# Mutating a minibinder against a DUF1905 protein

The target was a DUF1905 domain-containing protein from Sphingobacteriaceae: MICPNLEIEKFADKGEKTSWTYLFISQEIAHQLKPNYRKSFRVCGRIDDFSFGGMALVPMGEGNYILPLKKSILKAIKKQKGERVLLQIEEDVNYQLVIPDELRICLSDSAKAESEFFNRRESEQRYFVNWINTAKTDATKAKRIAQLIQAMELKFDFGQMIRYNRQKK

The starting design was a 79-residue helical minibinder: ESELIKFLKFMIKKFPADPDMVSVLEQMIEALEDSDGDADEDVMMSMIEDLQDVAKDYSPELYKNFMELKFKIQAYFDQ

Here is the predicted structure of the unmutated complex.
Amino acid sequence: MICPNLEIEKFADKGEKTSWTYLFISQEIAHQLKPNYRKSFRVCGRIDDFSFGGMALVPMGEGNYILPLKKSILKAIKKQKGERVLLQIEEDVNYQLVIPDELRICLSDSAKAESEFFNRRESEQRYFVNWINTAKTDATKAKRIAQLIQAMELKFDFGQMIRYNRQKK
Amino acid sequence: ESELIKFLKFMIKKFPADPDMVSVLEQMIEALEDSDGDADEDVMMSMIEDLQDVAKDYSPELYKNFMELKFKIQAYFDQ
Repeated sequence: MICPNLEIEKFADKGEKTSWTYLFISQEIAHQLKPNYRKSFRVCGRIDDFSFGGMALVPMGEGNYILPLKKSILKAIKKQKGERVLLQIEEDVNYQLVIPDELRICLSDSAKAESEFFNRRESEQRYFVNWINTAKTDATKAKRIAQLIQAMELKFDFGQMIRYNRQKK
Repeated sequence: ESELIKFLKFMIKKFPADPDMVSVLEQMIEALEDSDGDADEDVMMSMIEDLQDVAKDYSPELYKNFMELKFKIQAYFDQ
């Protein structure tokens, strides 16, 4: 757990819609969180009295990162650009993708689909799983699982799967 | 054509030399174009995370484009 005191920063407003608020996480701080790592990763902790988990650090080059602050966080801590916060931060090592039981069972029934799915990037696995989990009915969920299994057997990405199943309708 | 799809196409033109990014951006367009049930905000936000994972040239400008994309996704699904 690292506890830096940081200033709330904001990108310059060249387009009002692209102006955001963040904490700058220097390469020295990032190295202490996750040594010799340059990709996005998840962190947890506190900003003043506001607890957070599963938030992504966004790489900014040279081992530096930003922690974007949503408006809801700024409202909760009652602070804005230019003010300082006490950030308590560590890597969120418990942030893991949860494979739904129904999907896990179906994958286990096809070695080809299982191998293909788990060889995909974790971020790709995540949006397939989110797509299944956002189904509003059990029938739609079952249909999406079947579509995923077929897509893995055919070695389709998500877009190819959507297009393929659209053409069958 | 929605502002979200226009922005996705803009990003494809802006980063044509990053084929992994272009692939993910094209997949986002596919999810949006012909199915209300296949595109939802959580799926789109997860696909931005994949863009961040595959991007080869992380810069302040690329980060600004990812944040603008998140804003446009929120606006699209708040309609």

Binder helices 2 and 3 lay against a helical region of the target around Tyr127 and Phe158, ringed by arginines. Helix 4 reached a sheet carrying target Phe11, Trp20 and Met60.

All structures and outcomes here were computed, not measured. Each trial mutated the best design so far, called the baseline. Mutated residues belong to the binder, and the partners they touch belong to the target.

## Trial 1: A31G/Q52E/E68P

Ala31 grazed Phe158 and Ile162, Gln52 brushed Val58, and Glu68 rested on Thr18. The variant ranked far lower, with no reliable binding pose. Glycine and proline both tend to destabilize helices, so the binder's fold may have suffered.

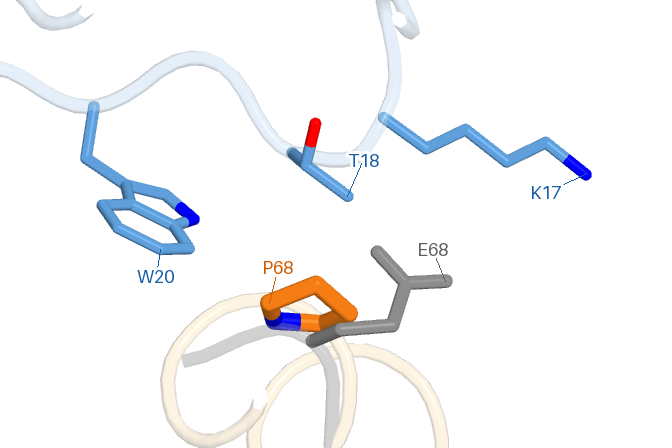
E68P near target Thr18 and Trp20, overlaid on the earlier pose, with the old side chain gray, the new one orange and target residues blue. Here and below, any dashes link polar atoms that lie close in one sampled model; the text counts only contacts that most of the models share.

## Trial 2: M67A/F71M

In helix 4, Met67 lay against Trp20 and Phe71 against Lys17. The modelled interface deteriorated. Both replacements touched Trp20, and Ala67 also reached Ile66, but alanine probably filled this hydrophobic patch less well.

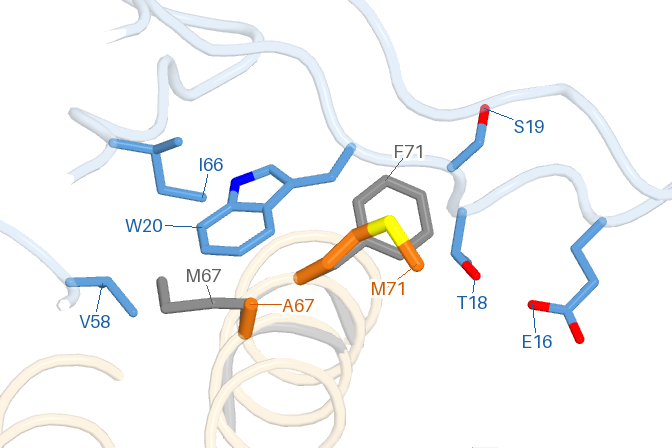
M67A/F71M near target Trp20 and Ile66, with the old binder overlaid on the new pose.

## Trial 3: Q27W/E49I

Gln27 hydrogen-bonded to Tyr127, Asp157 and the backbone of Phe158 and Gly159, while Glu49 formed a salt bridge with Arg42. The pair was predicted to be very harmful, leaving no dependable pose. Tryptophan may have been too bulky, and isoleucine offered the arginine no countercharge.

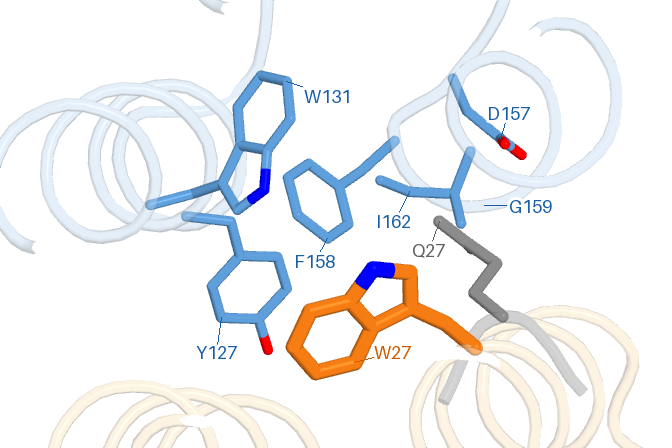
Q27W beside target Tyr127, Asp157, Phe158 and Gly159.

## Trial 4: E30K/M67I

Glu30 paired with Arg163 and Arg166, and Met67 touched Trp20. This design ranked lower. Ile67 added contacts with Phe11, Met60 and Ile66, but Lys30 lost the salt bridges. Placing a positive charge among arginines was the likelier cost.

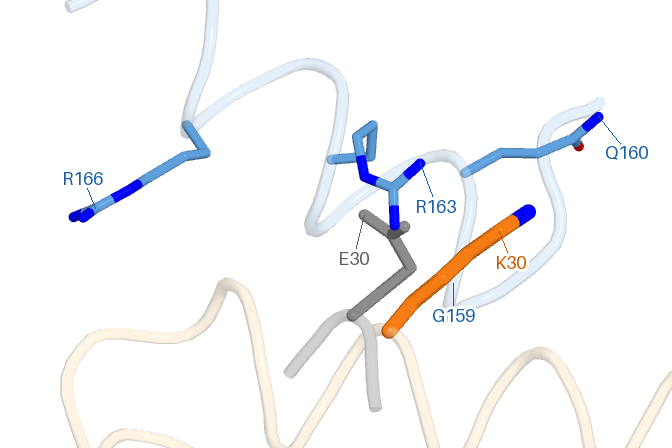
E30K facing target Arg163 and Arg166.

## Trial 5: P60K/Y63I/F71H

Pro60 skimmed Met60, Tyr63 covered Phe11, Val58, Met60 and Ile66, and Phe71 leaned on Lys17. The modelled interface improved, and this became the baseline. Lys60 had no lasting partner, Ile63 kept only Met60, and His71 settled against Trp20. Helix 4 may have seated more comfortably, though the contacts do not clearly explain the gain.

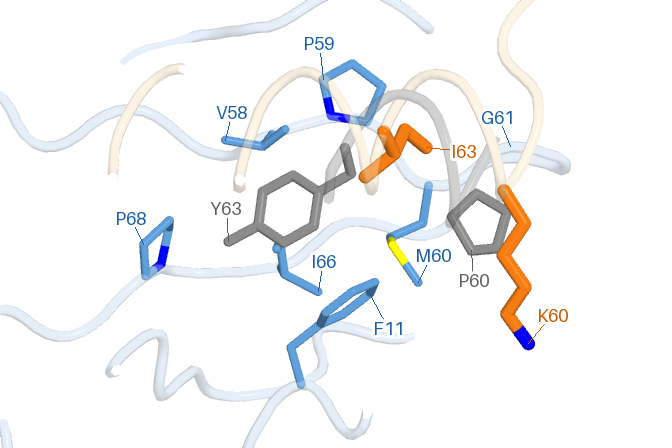
Y63I and P60K near target Phe11, Val58, Met60 and Ile66.

## Trial 6: Q27M/I63V/H71Y

Gln27 bonded to Tyr127 and the backbone of Phe158 and Gly159, Ile63 touched Met60, and His71 touched Trp20. The variant fell far below the baseline. Met27 stayed in place without those hydrogen bonds, Val63 added Phe11 and Val58, and Tyr71 shifted to Thr18. Extra packing apparently could not replace polar anchoring.

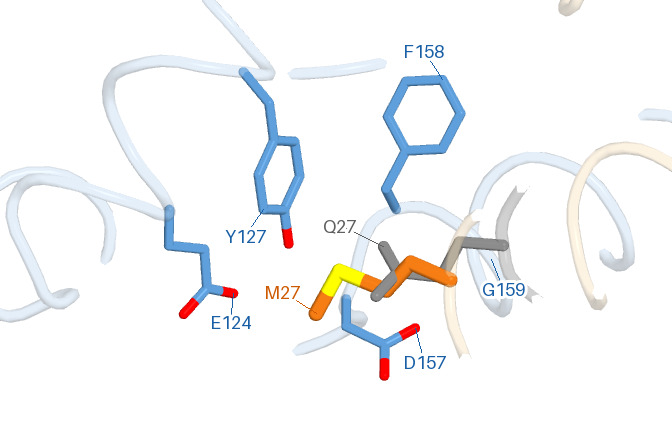
Q27M among target Tyr127, Asp157, Phe158 and Gly159.

## Trial 7: E49Y/K70V

Glu49 bridged Arg42 and Arg126, whereas Lys70 had no regular partner. The modelled interface deteriorated sharply. Tyr49 lay against Arg42 and Ala56, Val70 stayed unengaged, and binder Asp38 lost Trp131 and Ile162. Removing the acid between the arginines was a plausible cause.

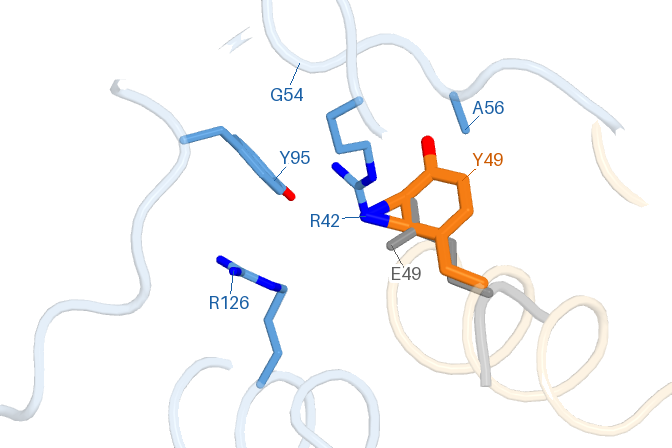
E49Y near target Arg42, Ala56 and Arg126.

## Trial 8: M47V/E49V/E68P

Met47 rested on Tyr127, Glu49 paired with Arg42 and Arg126, and Glu68 grazed Thr18 and Trp20. The set ranked much lower and gave no trustworthy pose. Lost charge pairing, shorter reach toward Tyr127 and a proline within helix 4 could each have contributed.

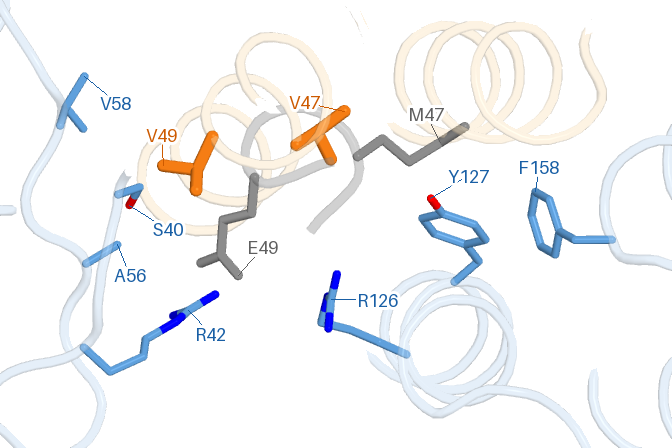
E49V and M47V near target Arg42, Arg126 and Tyr127.

## Trial 9: Y58W/I63M

Tyr58, in a binder loop, sat on Pro59, and Ile63 on Met60. These mutations were predicted to be strongly harmful. Trp58 spread over Val58, Pro59 and Met60, and Met63 gained Phe11 and Ile66. However, binder His71 left Trp20, so the larger tryptophan may have displaced helix 4.

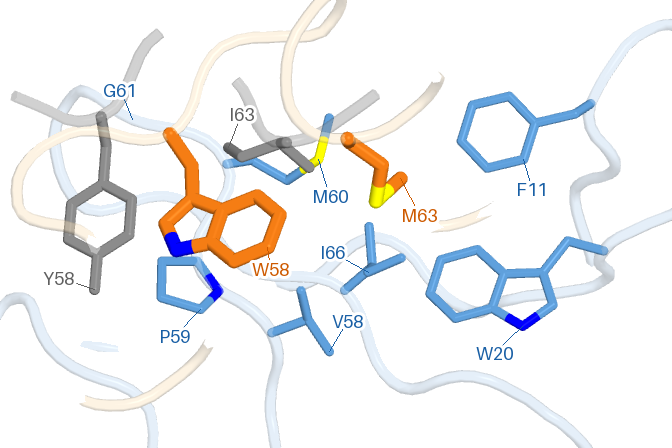
I63M and Y58W near target Phe11, Val58, Pro59 and Met60.

## Trial 10: A31Y/D40S

Ala31 only just reached Phe158, and Asp40, in a loop, touched Thr134. The design ranked higher and was carried forward. Ser40 kept Thr134, while Tyr31 met Trp131, Phe158 and Ile162, and binder Asp38 withdrew from that patch. An aromatic ring probably suited the hydrophobic surface better than a carboxylate.

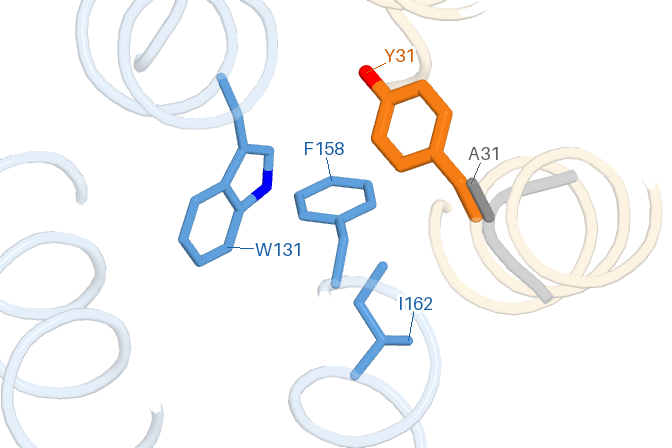
A31Y beside target Trp131, Phe158 and Ile162.

## Trial 11: D42N/E49Y/M67K

Asp42 brushed Asn130, Glu49 paired with Arg42, and Met67 lay against Trp20 and Pro68. The ranking dropped steeply, and no convincing pose emerged. Besides removing the acid at 49, this set put a charge into a hydrophobic patch, where burial would likely be costly.

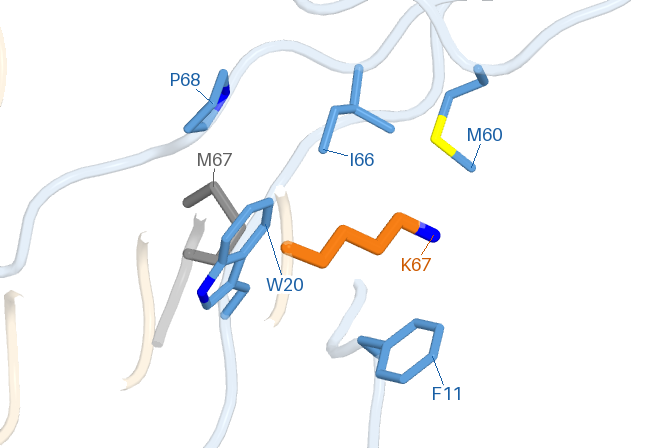
M67K near target Phe11, Trp20, Met60 and Pro68.

## Trial 12: Q27S/E68L

Gln27 bonded to the backbone of Phe158 and Gly159, and Glu68 lay at the fringe of Thr18 and Trp20. The pair was predicted to be harmless, though no improvement, so the baseline stood. Ser27 retained the Gly159 bond, binder Ser23 bonded to Asp157, and Leu68 merely grazed Asp13. A small polar residue could apparently do part of glutamine's job.

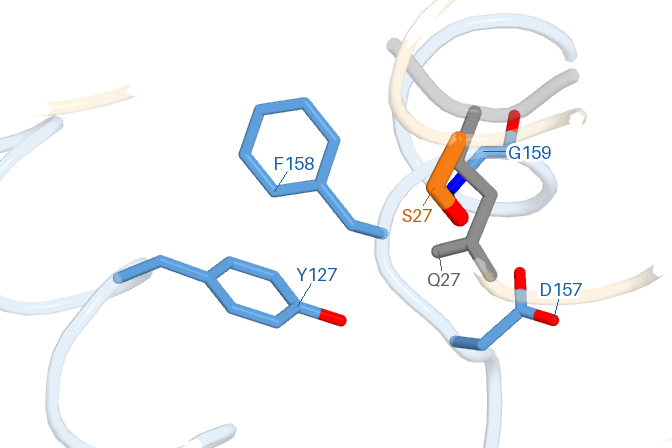
Q27S beside target Asp157, Phe158 and Gly159.

## Trial 13: G37E/D50H/K70R

Gly37 had no stable partner, Asp50 paired with Arg121 and bonded to Ser123 and Tyr127, and Lys70 skimmed Val58. Predicted to be helpful, all three mutations entered the baseline. Glu37 bonded to Trp131 and paired with Arg144, and Arg70 lay against Trp20 and Val58. His50 gave up the salt bridge and the Tyr127 bond but kept Ser123, nestling among Arg121, Glu124 and Tyr127. Any of these sites could have supplied the gain.

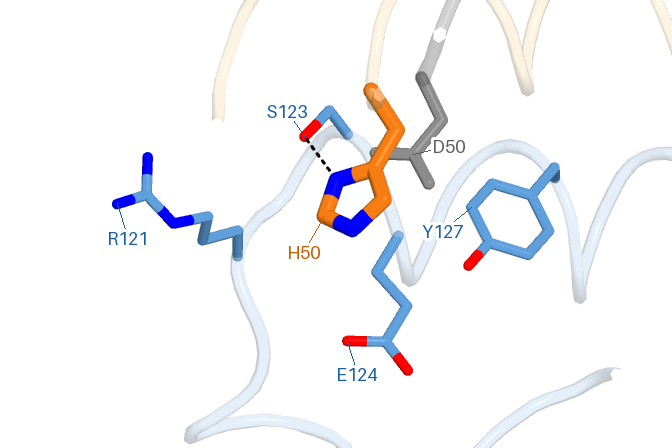
D50H among target Arg121, Ser123, Glu124 and Tyr127.

## Trial 14: D34A/S46A/Q74H

Asp34 paired with Arg166 and touched Ile162, Ser46 bonded to Asn130, and Gln74 brushed Ser19, Trp20 and Lys71. The modelled interface improved, giving a new baseline. Ala34 touched Arg166, Ala46 stayed against Arg126 and Tyr127, and His74 met Trp20. The backbone of binder Asp42 now bonded to Asn130. Alanine's preference for helices and the added ring contact may have outweighed the lost polar interactions.

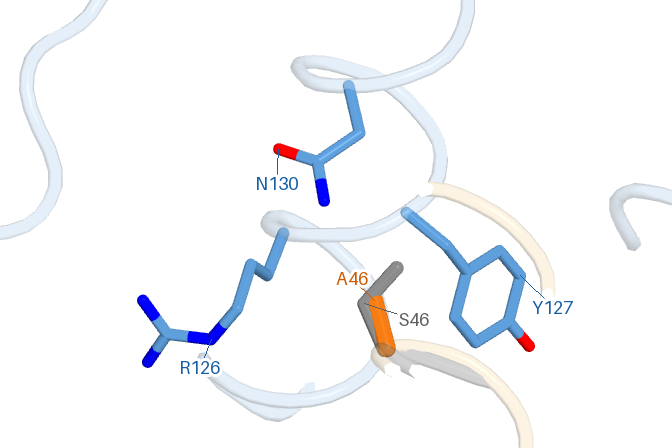
S46A beside target Arg126, Tyr127 and Asn130.

## Trial 15: A46S/H50D/H74Q

These mutations restored starting residues where Ala46 touched Arg126 and Tyr127, His50 sat between Arg121 and Tyr127, and His74 touched Trp20. The variant ranked lower. Ser46 regained Asn130, Asp50 regained its salt bridge, and Gln74 touched Thr18 and Trp20. Meanwhile, binder Asp42 and Asp53 lost backbone hydrogen bonds, suggesting that helix 3 fitted less closely.

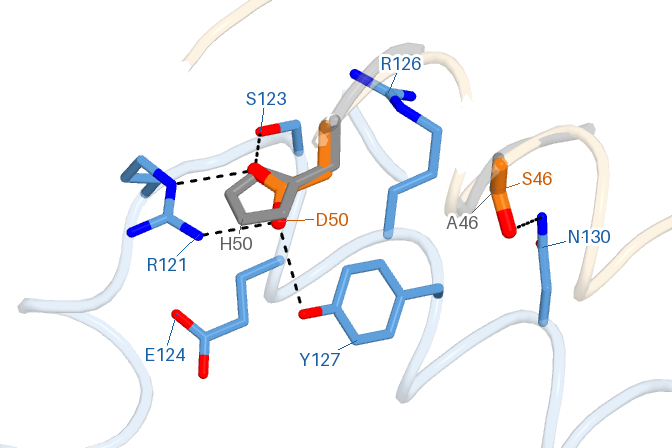
H50D and A46S near target Arg121, Tyr127 and Asn130.

## Trial 16: Y58K/I63L

Tyr58 rested on Pro59 and Gly61, and Ile63 on Met60. The change was predicted to be harmful. Lys58 found no consistent partner, Leu63 only skimmed the surface, and binder Arg70 lost Trp20. This edge of the interface seemed sensitive to side-chain shape.

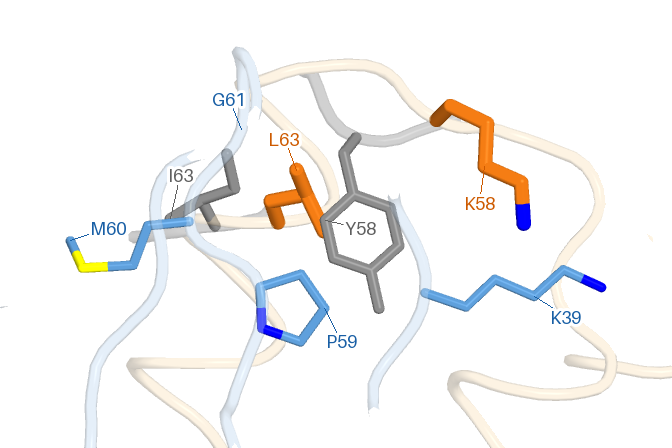
I63L and Y58K near target Pro59, Met60 and Gly61.

## Trial 17: S23E/E33W/D42P

Ser23 lay near Asp157, Glu33 grazed Arg166, and the backbone of Asp42 bonded to Asn130. The design ranked far lower. Pro42 kept that bond and added Thr134, while Trp33 remained peripheral. Glu23 brought negative charge close to Asp157, and binder Glu49 lost Arg126, so poorer electrostatics may have contributed.

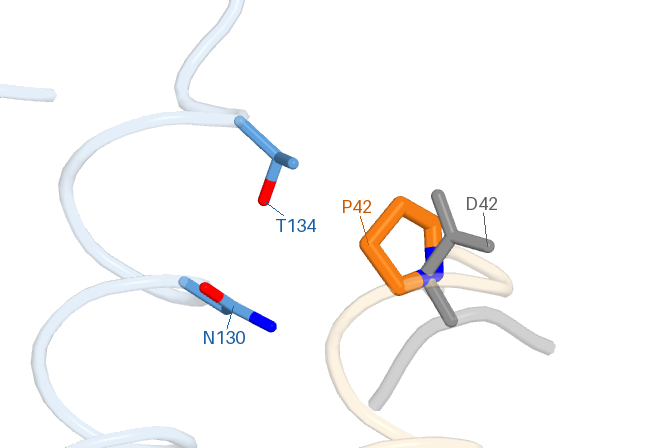
D42P beside target Asn130 and Thr134.

## The final design

The best design came from trial 14 and combined the mutations of trials 5, 10, 13 and 14: ESELIKFLKFMIKKFPADPDMVSVLEQMIEYLEASDEDASEDVMMAMIEHLQDVAKDYSKELIKNFMELRHKIHAYFDQ

It ranked far above the start, with a confidently predicted interface, although the contacts of binder Glu37 did not persist.

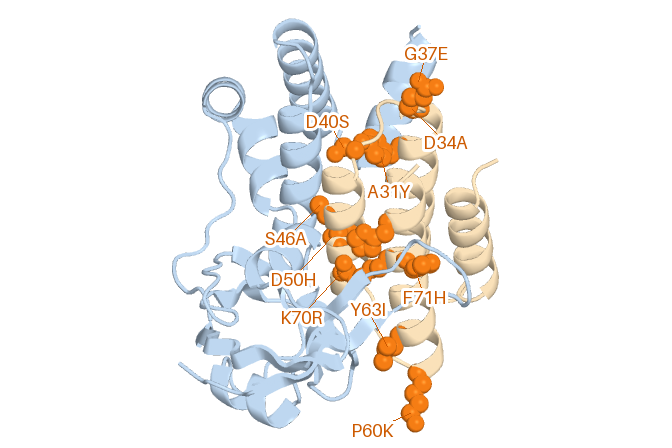
The final complex, with the target pale blue, the binder pale orange and mutated side chains as orange spheres.

## What this target wants

Mutations always came in groups, so preferences at single positions remain inferences. In binder helices 2 and 3, the predictions favor a hydrogen-bonding residue at 27, glutamine or serine, facing the target backbone around Gly159. They favor acids at 30, facing target Arg166, and at 49, facing target Arg42 and Arg126. Binder Tyr31, Val43 and Met47 covered the patch formed by target Tyr127, Trp131 and Phe158, with alanine at 46 and histidine at 50 alongside.

Over the target's sheet, the predictions favor binder Tyr58 and Ile63 near target Pro59 and Met60, and binder Met67, Arg70, His71 and His74 around target Trp20.

They disfavor large hydrophobic residues at binder position 27, losing the acid at 49, lysine at 30 or 67, proline at 68, and an acid facing target Asp157. Additional contacts alone did not reliably improve a design's rank.